# Side-chain replacements in a minibinder against a YfcL family protein

How can a binder hold a surface that mixes acidic side chains, which are costly to strip of water, with aromatic rings, leucines and glycines? That is the problem posed by a mostly helical site on a YfcL family protein from Gammaproteobacteria.

Target sequence: MLNLEQLSDTAQEYFDGFVVNGTDDELFASGYLRGHVDLVVGTAMLEHTELTLDEVVENITSSVNKAIRNGELEQDDIKAVNTVLNSLLVHVSK

Starting 90-residue minibinder: SYYENKYKGLPDEEIKLEAVKDRGELYIKIYRKGKIVPKALAKLKKMAEEGIDDEEKIDELIEEAEEGKEELEEAIEEFEEVMEYMEEVQ

This is the structural model for those sequences.
Amino acid sequence: MLNLEQLSDTAQEYFDGFVVNGTDDELFASGYLRGHVDLVVGTAMLEHTELTLDEVVENITSSVNKAIRNGELEQDDIKAVNTVLNSLLVHVSK
Amino acid sequence: SYYENKYKGLPDEEIKLEAVKDRGELYIKIYRKGKIVPKALAKLKKMAEEGIDDEEKIDELIEEAEEGKEELEEAIEEFEEVMEYMEEVQ
Repeated sequence: MLNLEQLSDTAQEYFDGFVVNGTDDELFASGYLRGHVDLVVGTAMLEHTELTLDEVVENITSSVNKAIRNGELEQDDIKAVNTVLNSLLVHVSK
Repeated sequence: SYYENKYKGLPDEEIKLEAVKDRGELYIKIYRKGKIVPKALAKLKKMAEEGIDDEEKIDELIEEAEEGKEELEEAIEEFEEVMEYMEEVQ
């Protein structure tokens, strides 16, 4: 059973690393992605939805891709967000 | 405050979970708005450097930057209130 609170804590620690050692693009992307992770995790916890790690990853990816399809980000920002997203997903899958 | 009224009557663990969801929405808004203001200012700087004197466009960009700044400040204040409330329910 996936522990969503622990996943959220792991993601936050990962994102906090960019505050110290990130470029401006990485800092932006990490803050933007922190929002999507918190939204997915908070919604699942509030609704008592049991998710596997794969389902959380899919939901975060879907949330970000929907925002991109809705035109929330410019091309350079999309690249930065996707790069940090992929790194986050590798990190939390370990 | 808005968040005190929003969470009134909820059990402590549900307050924490609702606040996490609200934090997520506010992070997205803050970072989205944090991009809009610098982009408007960059356009104004470029127009000034090129000597472009389109008064109507300049006014539009100034207004866009001012509105974005106000929205960003409001979102940051809301975020701080959520974080304070989350600390109270620890």

All structures and binding effects here are computed, not measured. Each design modifies the current lead, initially the starting sequence, within its second helix. Residues belong to the binder unless marked as the target's.

## Arg23→Ser and Lys35→Asn

Arg23 forms a salt bridge with target Asp38, while Lys35 pairs with target Asp77 and lies against target Phe28. What do short, neutral replacements do?

Prediction: The design scores far below the current lead and has no reliable placement. Lost charge pairing is a plausible cause, though the replacements cannot be judged separately.

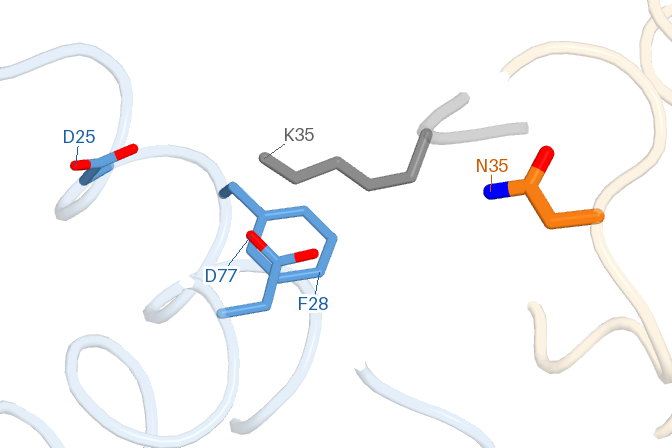
Lys35→Asn overlaid on the earlier pose, with the old side chain gray, the new orange, and target Asp25, Phe28 and Asp77 blue. Each close-up shows one of several predicted models, with close polar atoms joined by dashes; some don't hold up in repeat predictions, and the text doesn't count them.

## Ile28→Val

Ile28 nestles against target Tyr32, Gly35 and His36. How does removing one carbon affect the design?

Prediction: Predicted affinity falls sharply, and the binding arrangement becomes uncertain. Valine may be too short to fill the space over target Gly35.

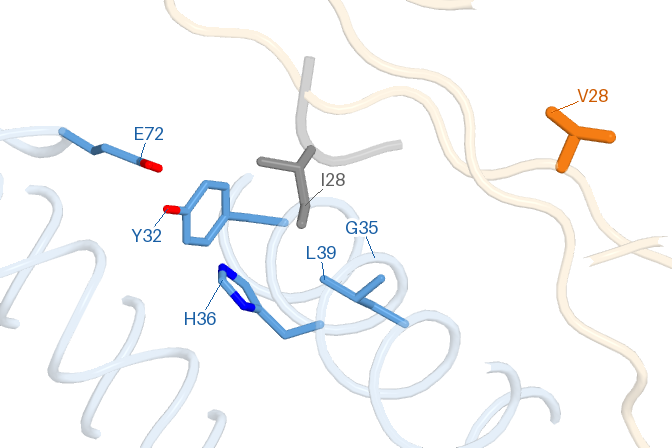
Ile28→Val overlaid on the earlier pose near target Tyr32, Gly35 and His36.

## Ile28→Glu and Tyr31→Lys

Beside Ile28's patch, Tyr31 rests on target Phe28, Gly31 and Tyr32. What if both binder positions become charged?

Prediction: The pair is predicted to be very harmful, leaving no dependable complex. Either charge may be costly to bury among the target's rings.

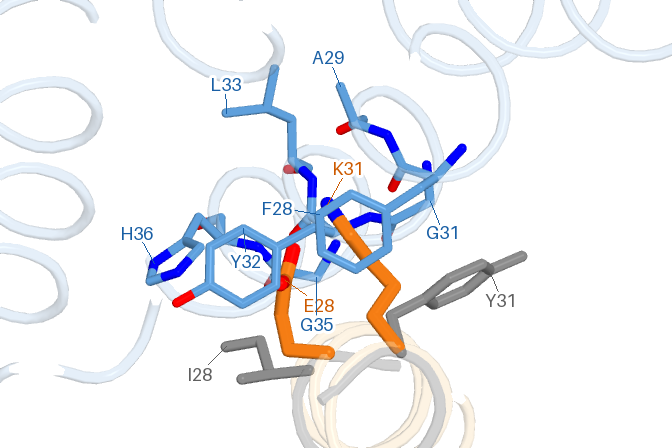
Ile28→Glu and Tyr31→Lys overlaid on the earlier pose near target Phe28, Tyr32 and His36.

## Lys21→Ser

Lys21 leans on target Leu39. How does a small hydroxyl side chain compare?

Prediction: It scores far below the current lead, without a settled binding mode. The hydrocarbon stretch of lysine probably supplies packing that serine cannot.

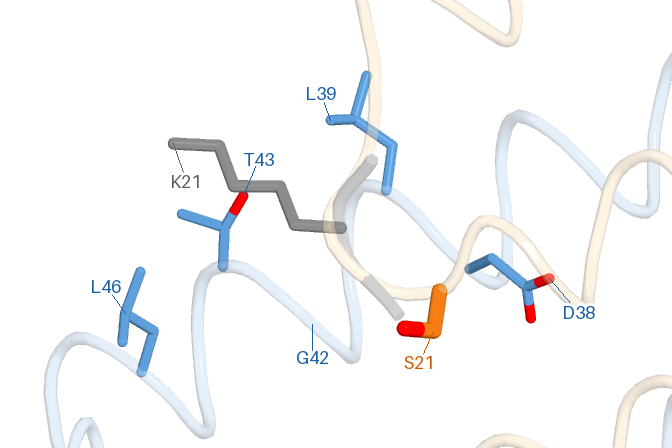
Lys21→Ser overlaid on the earlier pose near target Leu39, Gly42 and Thr43.

## Leu17→Lys and Lys35→Glu

Leu17 touches target Met45 and Leu46, and Lys35 pairs with target Asp77. What follows from adding one charge and reversing another?

Prediction: Predicted affinity drops steeply, and the model cannot place the binder reliably. Lost nonpolar packing, repulsion between acids, or both could be responsible.

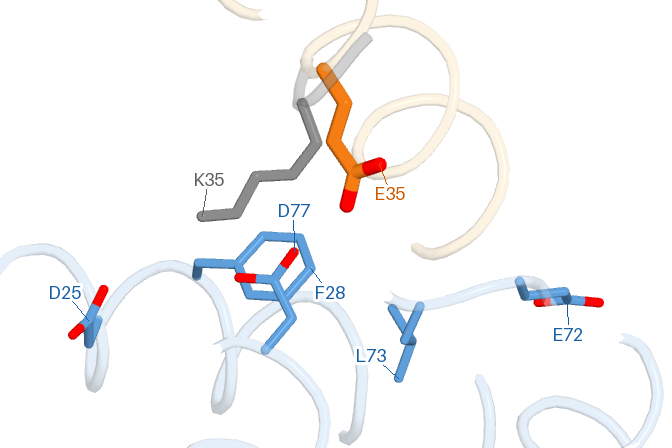
Lys35→Glu overlaid on the earlier pose near target Asp25, Phe28 and Asp77.

## Gly24→Tyr and Ile28→Asn

Gly24 grazes target Gly35, Asp38 and Leu39, while Ile28 also covers target Gly35. How do a ring and an amide fare here?

Prediction: Together they are predicted to be strongly harmful, with no clear docking arrangement. Tyrosine may crowd the target helix, and asparagine may weaken nonpolar packing.

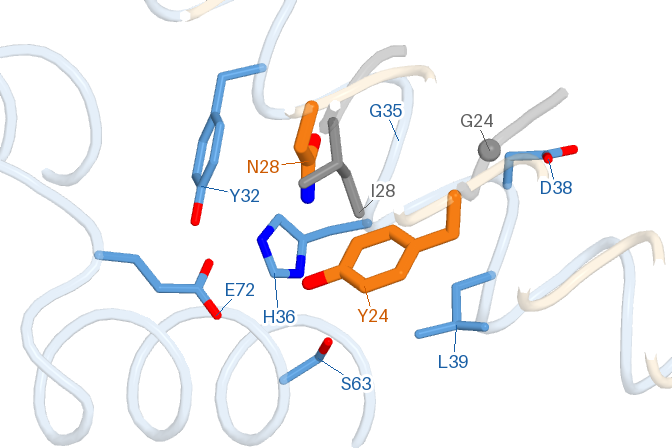
Gly24→Tyr and Ile28→Asn with target Tyr32, Gly35, Asp38 and Leu39.

## Glu25→Ile and Arg32→Glu

Glu25 contacts target Leu39, and Arg32 forms a salt bridge with target Glu72. What happens when the first turns nonpolar and the second acidic?

Prediction: The design scores far lower, and its position on the target is uncertain. Repulsion from target Glu72 is plausible, but Ile25 may also contribute.

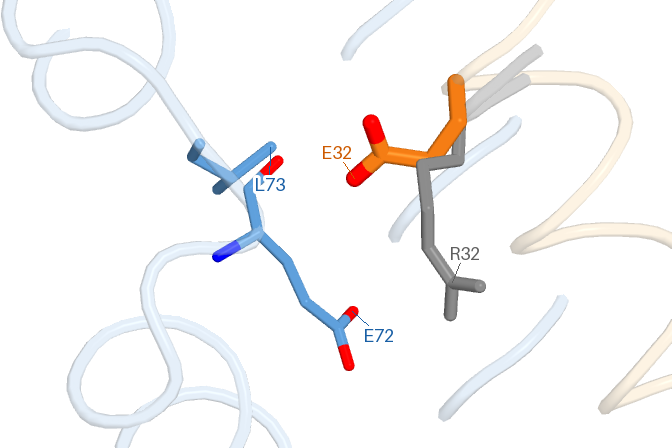
Arg32→Glu with target Glu72 and Leu73.

## Lys21→Ile and Arg32→Gly

Lys21 meets target Leu39, and Arg32 pairs with target Glu72. What is the effect of removing both positive charges?

Prediction: Predicted affinity rises, and this becomes the current lead. Ile21 lies against target Gly42, Thr43 and Leu46, Val20 gains contact with target Asp38, and Gly32 has no steady partner. The new packing may outweigh the lost salt bridge, though neither replacement is tested alone.

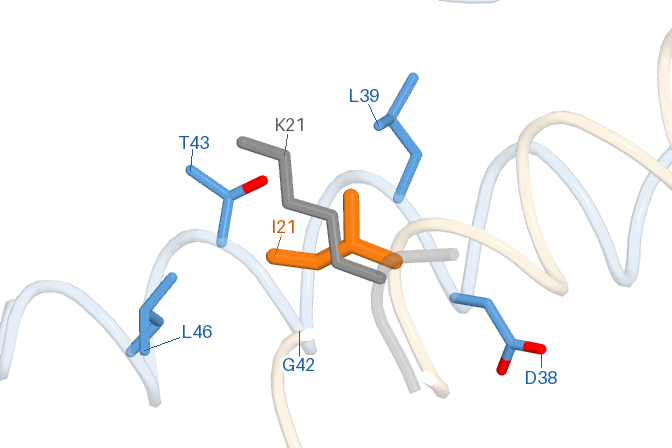
Lys21→Ile with target Gly42, Thr43 and Leu46.

## Lys35→Arg

Lys35 spans target Phe28 and Asp77. Does the shape of its positive group matter?

Prediction: Arginine scores far below lysine in this background, and no trustworthy complex emerges. The charge is unchanged, and the contacts offer no explanation.

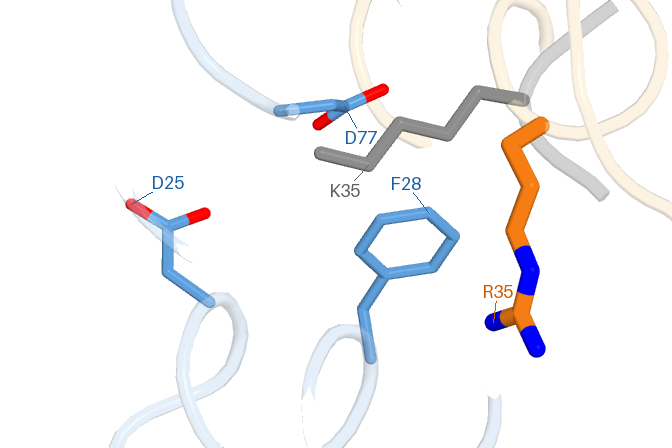
Lys35→Arg with target Asp25, Phe28 and Asp77.

## Glu18→Phe and Ile28→Gln

Glu18 only brushes target Leu46, whereas Ile28 sits on target Tyr32, Gly35 and His36. What if the first becomes aromatic and the second polar?

Prediction: Predicted affinity falls. Phe18 packs against target Leu46, and Gln28 keeps isoleucine's neighbours. Burying an amide may cost more than the ring returns.

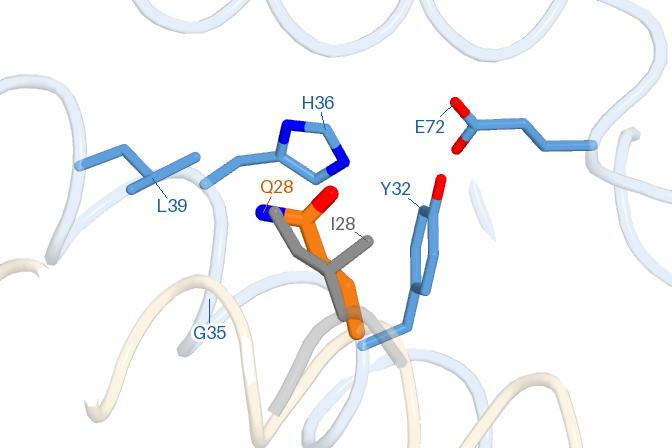
Ile28→Gln with target Tyr32, Gly35 and His36.

## Ile28→Tyr

Ile28 lies over target Gly35, beside the rings of target Tyr32 and His36. How does another ring suit this spot?

Prediction: Tyrosine is predicted to be very harmful. It touches target Tyr32 and hydrogen-bonds to target Glu72 but leaves target Gly35 and His36, while Ile21 loses target Thr43. The ring probably fits the original space poorly.

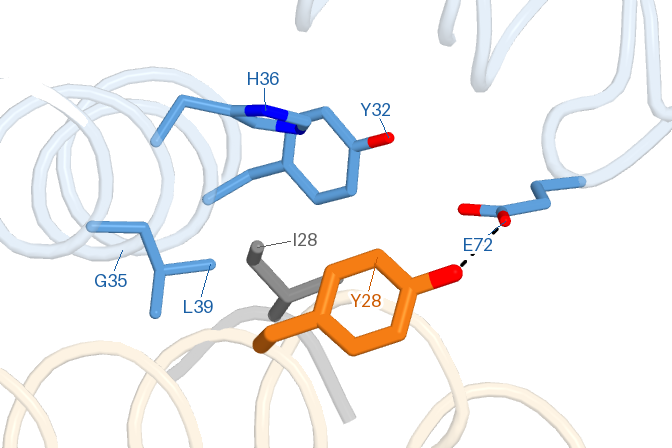
Ile28→Tyr with target Tyr32, His36 and Glu72.

## Pro38→Arg

Pro38 makes no consistent contact with the target. What does a long, positive side chain change?

Prediction: The design scores above the current lead and takes its place. Arg38 forms a salt bridge with target Asp24, and Ile28 gains contact with target Leu39. Both the charge pair and the removal of proline from a helix may help.

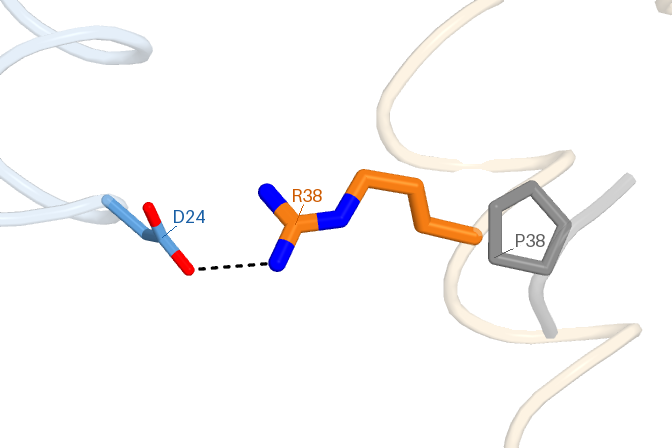
Pro38→Arg with target Asp24.

## Gly24→Ser

Gly24 has only glancing contact with target Gly35, Asp38 and Leu39. What does a small polar side chain do there?

Prediction: Predicted affinity falls a long way. Ser24 meets target Gly35 and Leu39, and contacts appear elsewhere, but Leu17 loses target Met45 and Ile21 loses target Gly42 and Thr43. The added bulk seems to shift the helix.

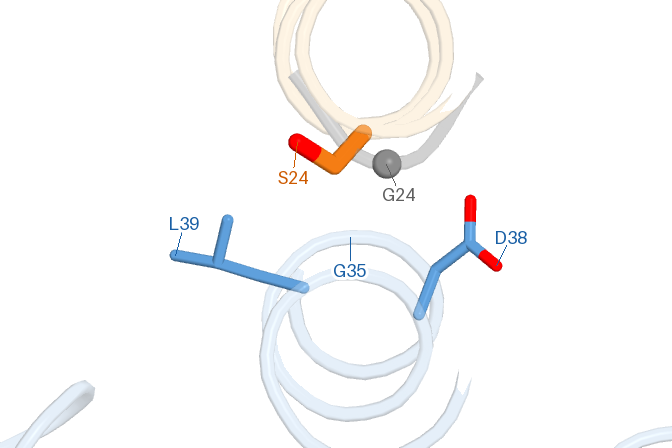
Gly24→Ser with target Gly35, Asp38 and Leu39.

## Arg23→Val and Ile28→Arg

Arg23 pairs with target Asp38, and Ile28 touches target Tyr32, Gly35, His36 and Leu39. What if the charged and nonpolar positions trade character?

Prediction: The result scores far below the current lead and lacks a reliable binding mode. A lost salt bridge and a buried charge are both possible causes.

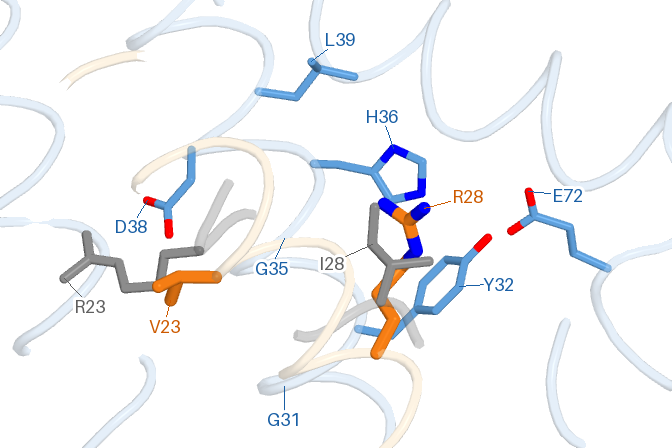
Arg23→Val and Ile28→Arg with target Tyr32, His36 and Asp38.

## Gly24→Ala

Gly24 skims target Gly35, Asp38 and Leu39. How does a simple methyl group fare?

Prediction: Alanine is predicted to be strongly harmful. It presses on those same residues, but Val20 loses target Asp38, Ile28 loses target Leu39, and Arg23 nears the like charge of target Arg34. As with serine and possibly tyrosine, a side chain here appears to obstruct close helix packing.

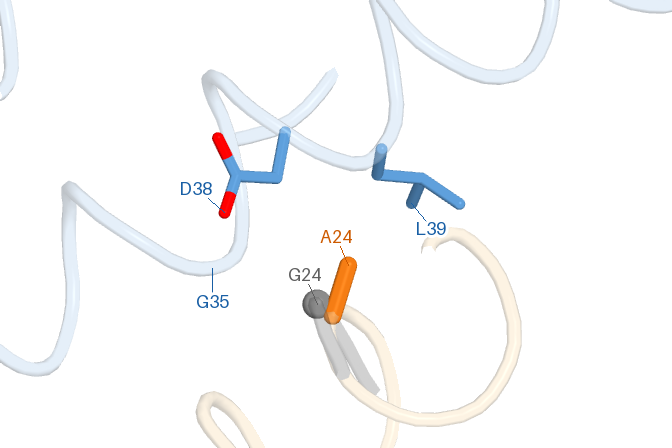
Gly24→Ala with target Gly35, Asp38 and Leu39.

## Glu18→Leu and Tyr31→Phe

Glu18 hardly reaches target Leu46, and Tyr31 covers target Phe28, Gly31 and Tyr32. What comes of making both less polar?

Prediction: The pair scores about level with the current lead and is not carried forward. Phe31 keeps the ring's contacts, suggesting that the hydroxyl is dispensable. Leu18 and Glu14 settle against target Leu46, while Lys39 loses its packing with target Glu74.

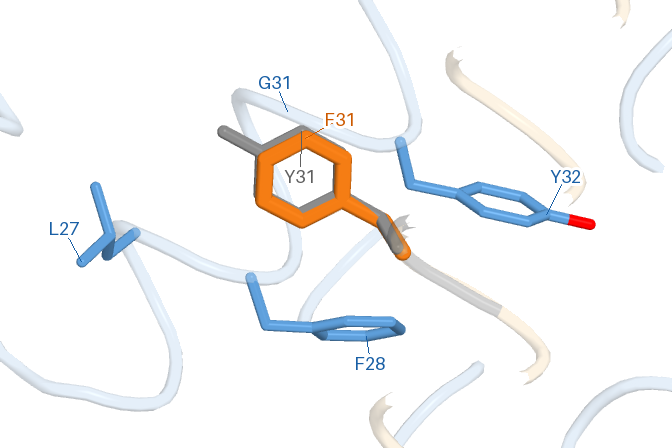
Tyr31→Phe with target Phe28, Gly31 and Tyr32.

## Gly32→Lys and Lys35→Arg

Gly32 grazes target Tyr32. In the current lead, Lys35 pairs with target Asp25 and Asp77 and rests on target Phe28. How do these replacements act together?

Prediction: Predicted affinity rises, and both are kept. Lys32 lies on target Tyr32 and pairs with target Glu72. Arg35 retains lysine's partners and adds a salt bridge to target Asp76, although Lys39 loses its packing with target Glu74. Given its earlier result, Arg35 seems to depend on context, perhaps on Lys32, Arg38 or both.

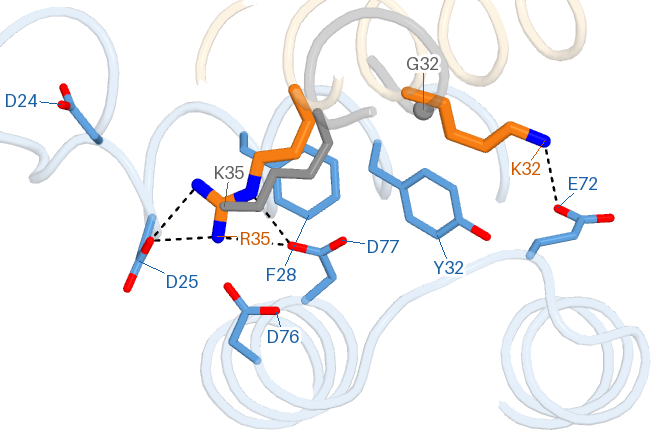
Gly32→Lys and Lys35→Arg with target Asp25, Tyr32, Glu72, Asp76 and Asp77.

## What this target wants from a binder

The best design of the series carries Lys21→Ile, Arg32→Lys, Lys35→Arg and Pro38→Arg. It scores far above the start, with a confidently modelled interface.

Final sequence: SYYENKYKGLPDEEIKLEAVIDRGELYIKIYKKGRIVRKALAKLKKMAEEGIDDEEKIDELIEEAEEGKEELEEAIEEFEEVMEYMEEVQ

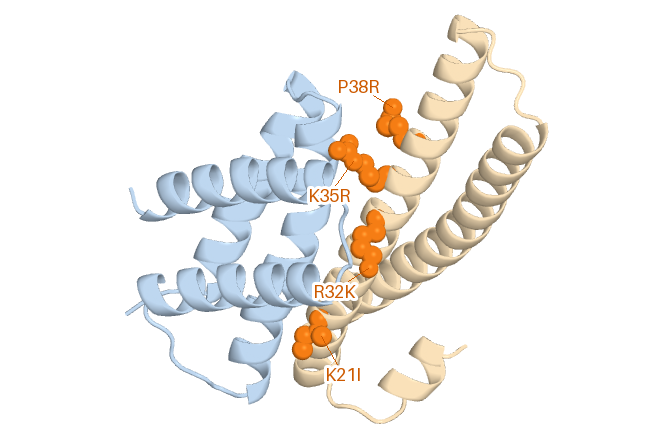
The final complex, with the target pale blue, the binder pale orange and side chains that differ from the start as orange spheres.

The predictions favor a nonpolar stripe along one binder helix: Leu17 and Ile21 near target Leu46, Tyr27 and Ile28 over target Gly35, and an aromatic ring at position 31 against target Phe28 and Tyr32. Within this stripe, they favor glycine at position 24.

Around it, they favor positive side chains facing the target's acids: Lys16 by target Glu5, Arg23 by target Asp38, Lys32 by target Glu72, and Arg35, Arg38 and Lys39 by the cluster of target Asp24, Asp25, Glu74, Asp76 and Asp77.

They disfavor even small side chains at position 24, and valine or tyrosine at 28. Polar residues at 28 and acids at 32 or 35 also look unfavorable, though only paired replacements test them. Arginine at 35 is favored only in the design that also has Lys32 and Arg38, so even a conservative replacement needs checking alongside its neighbours.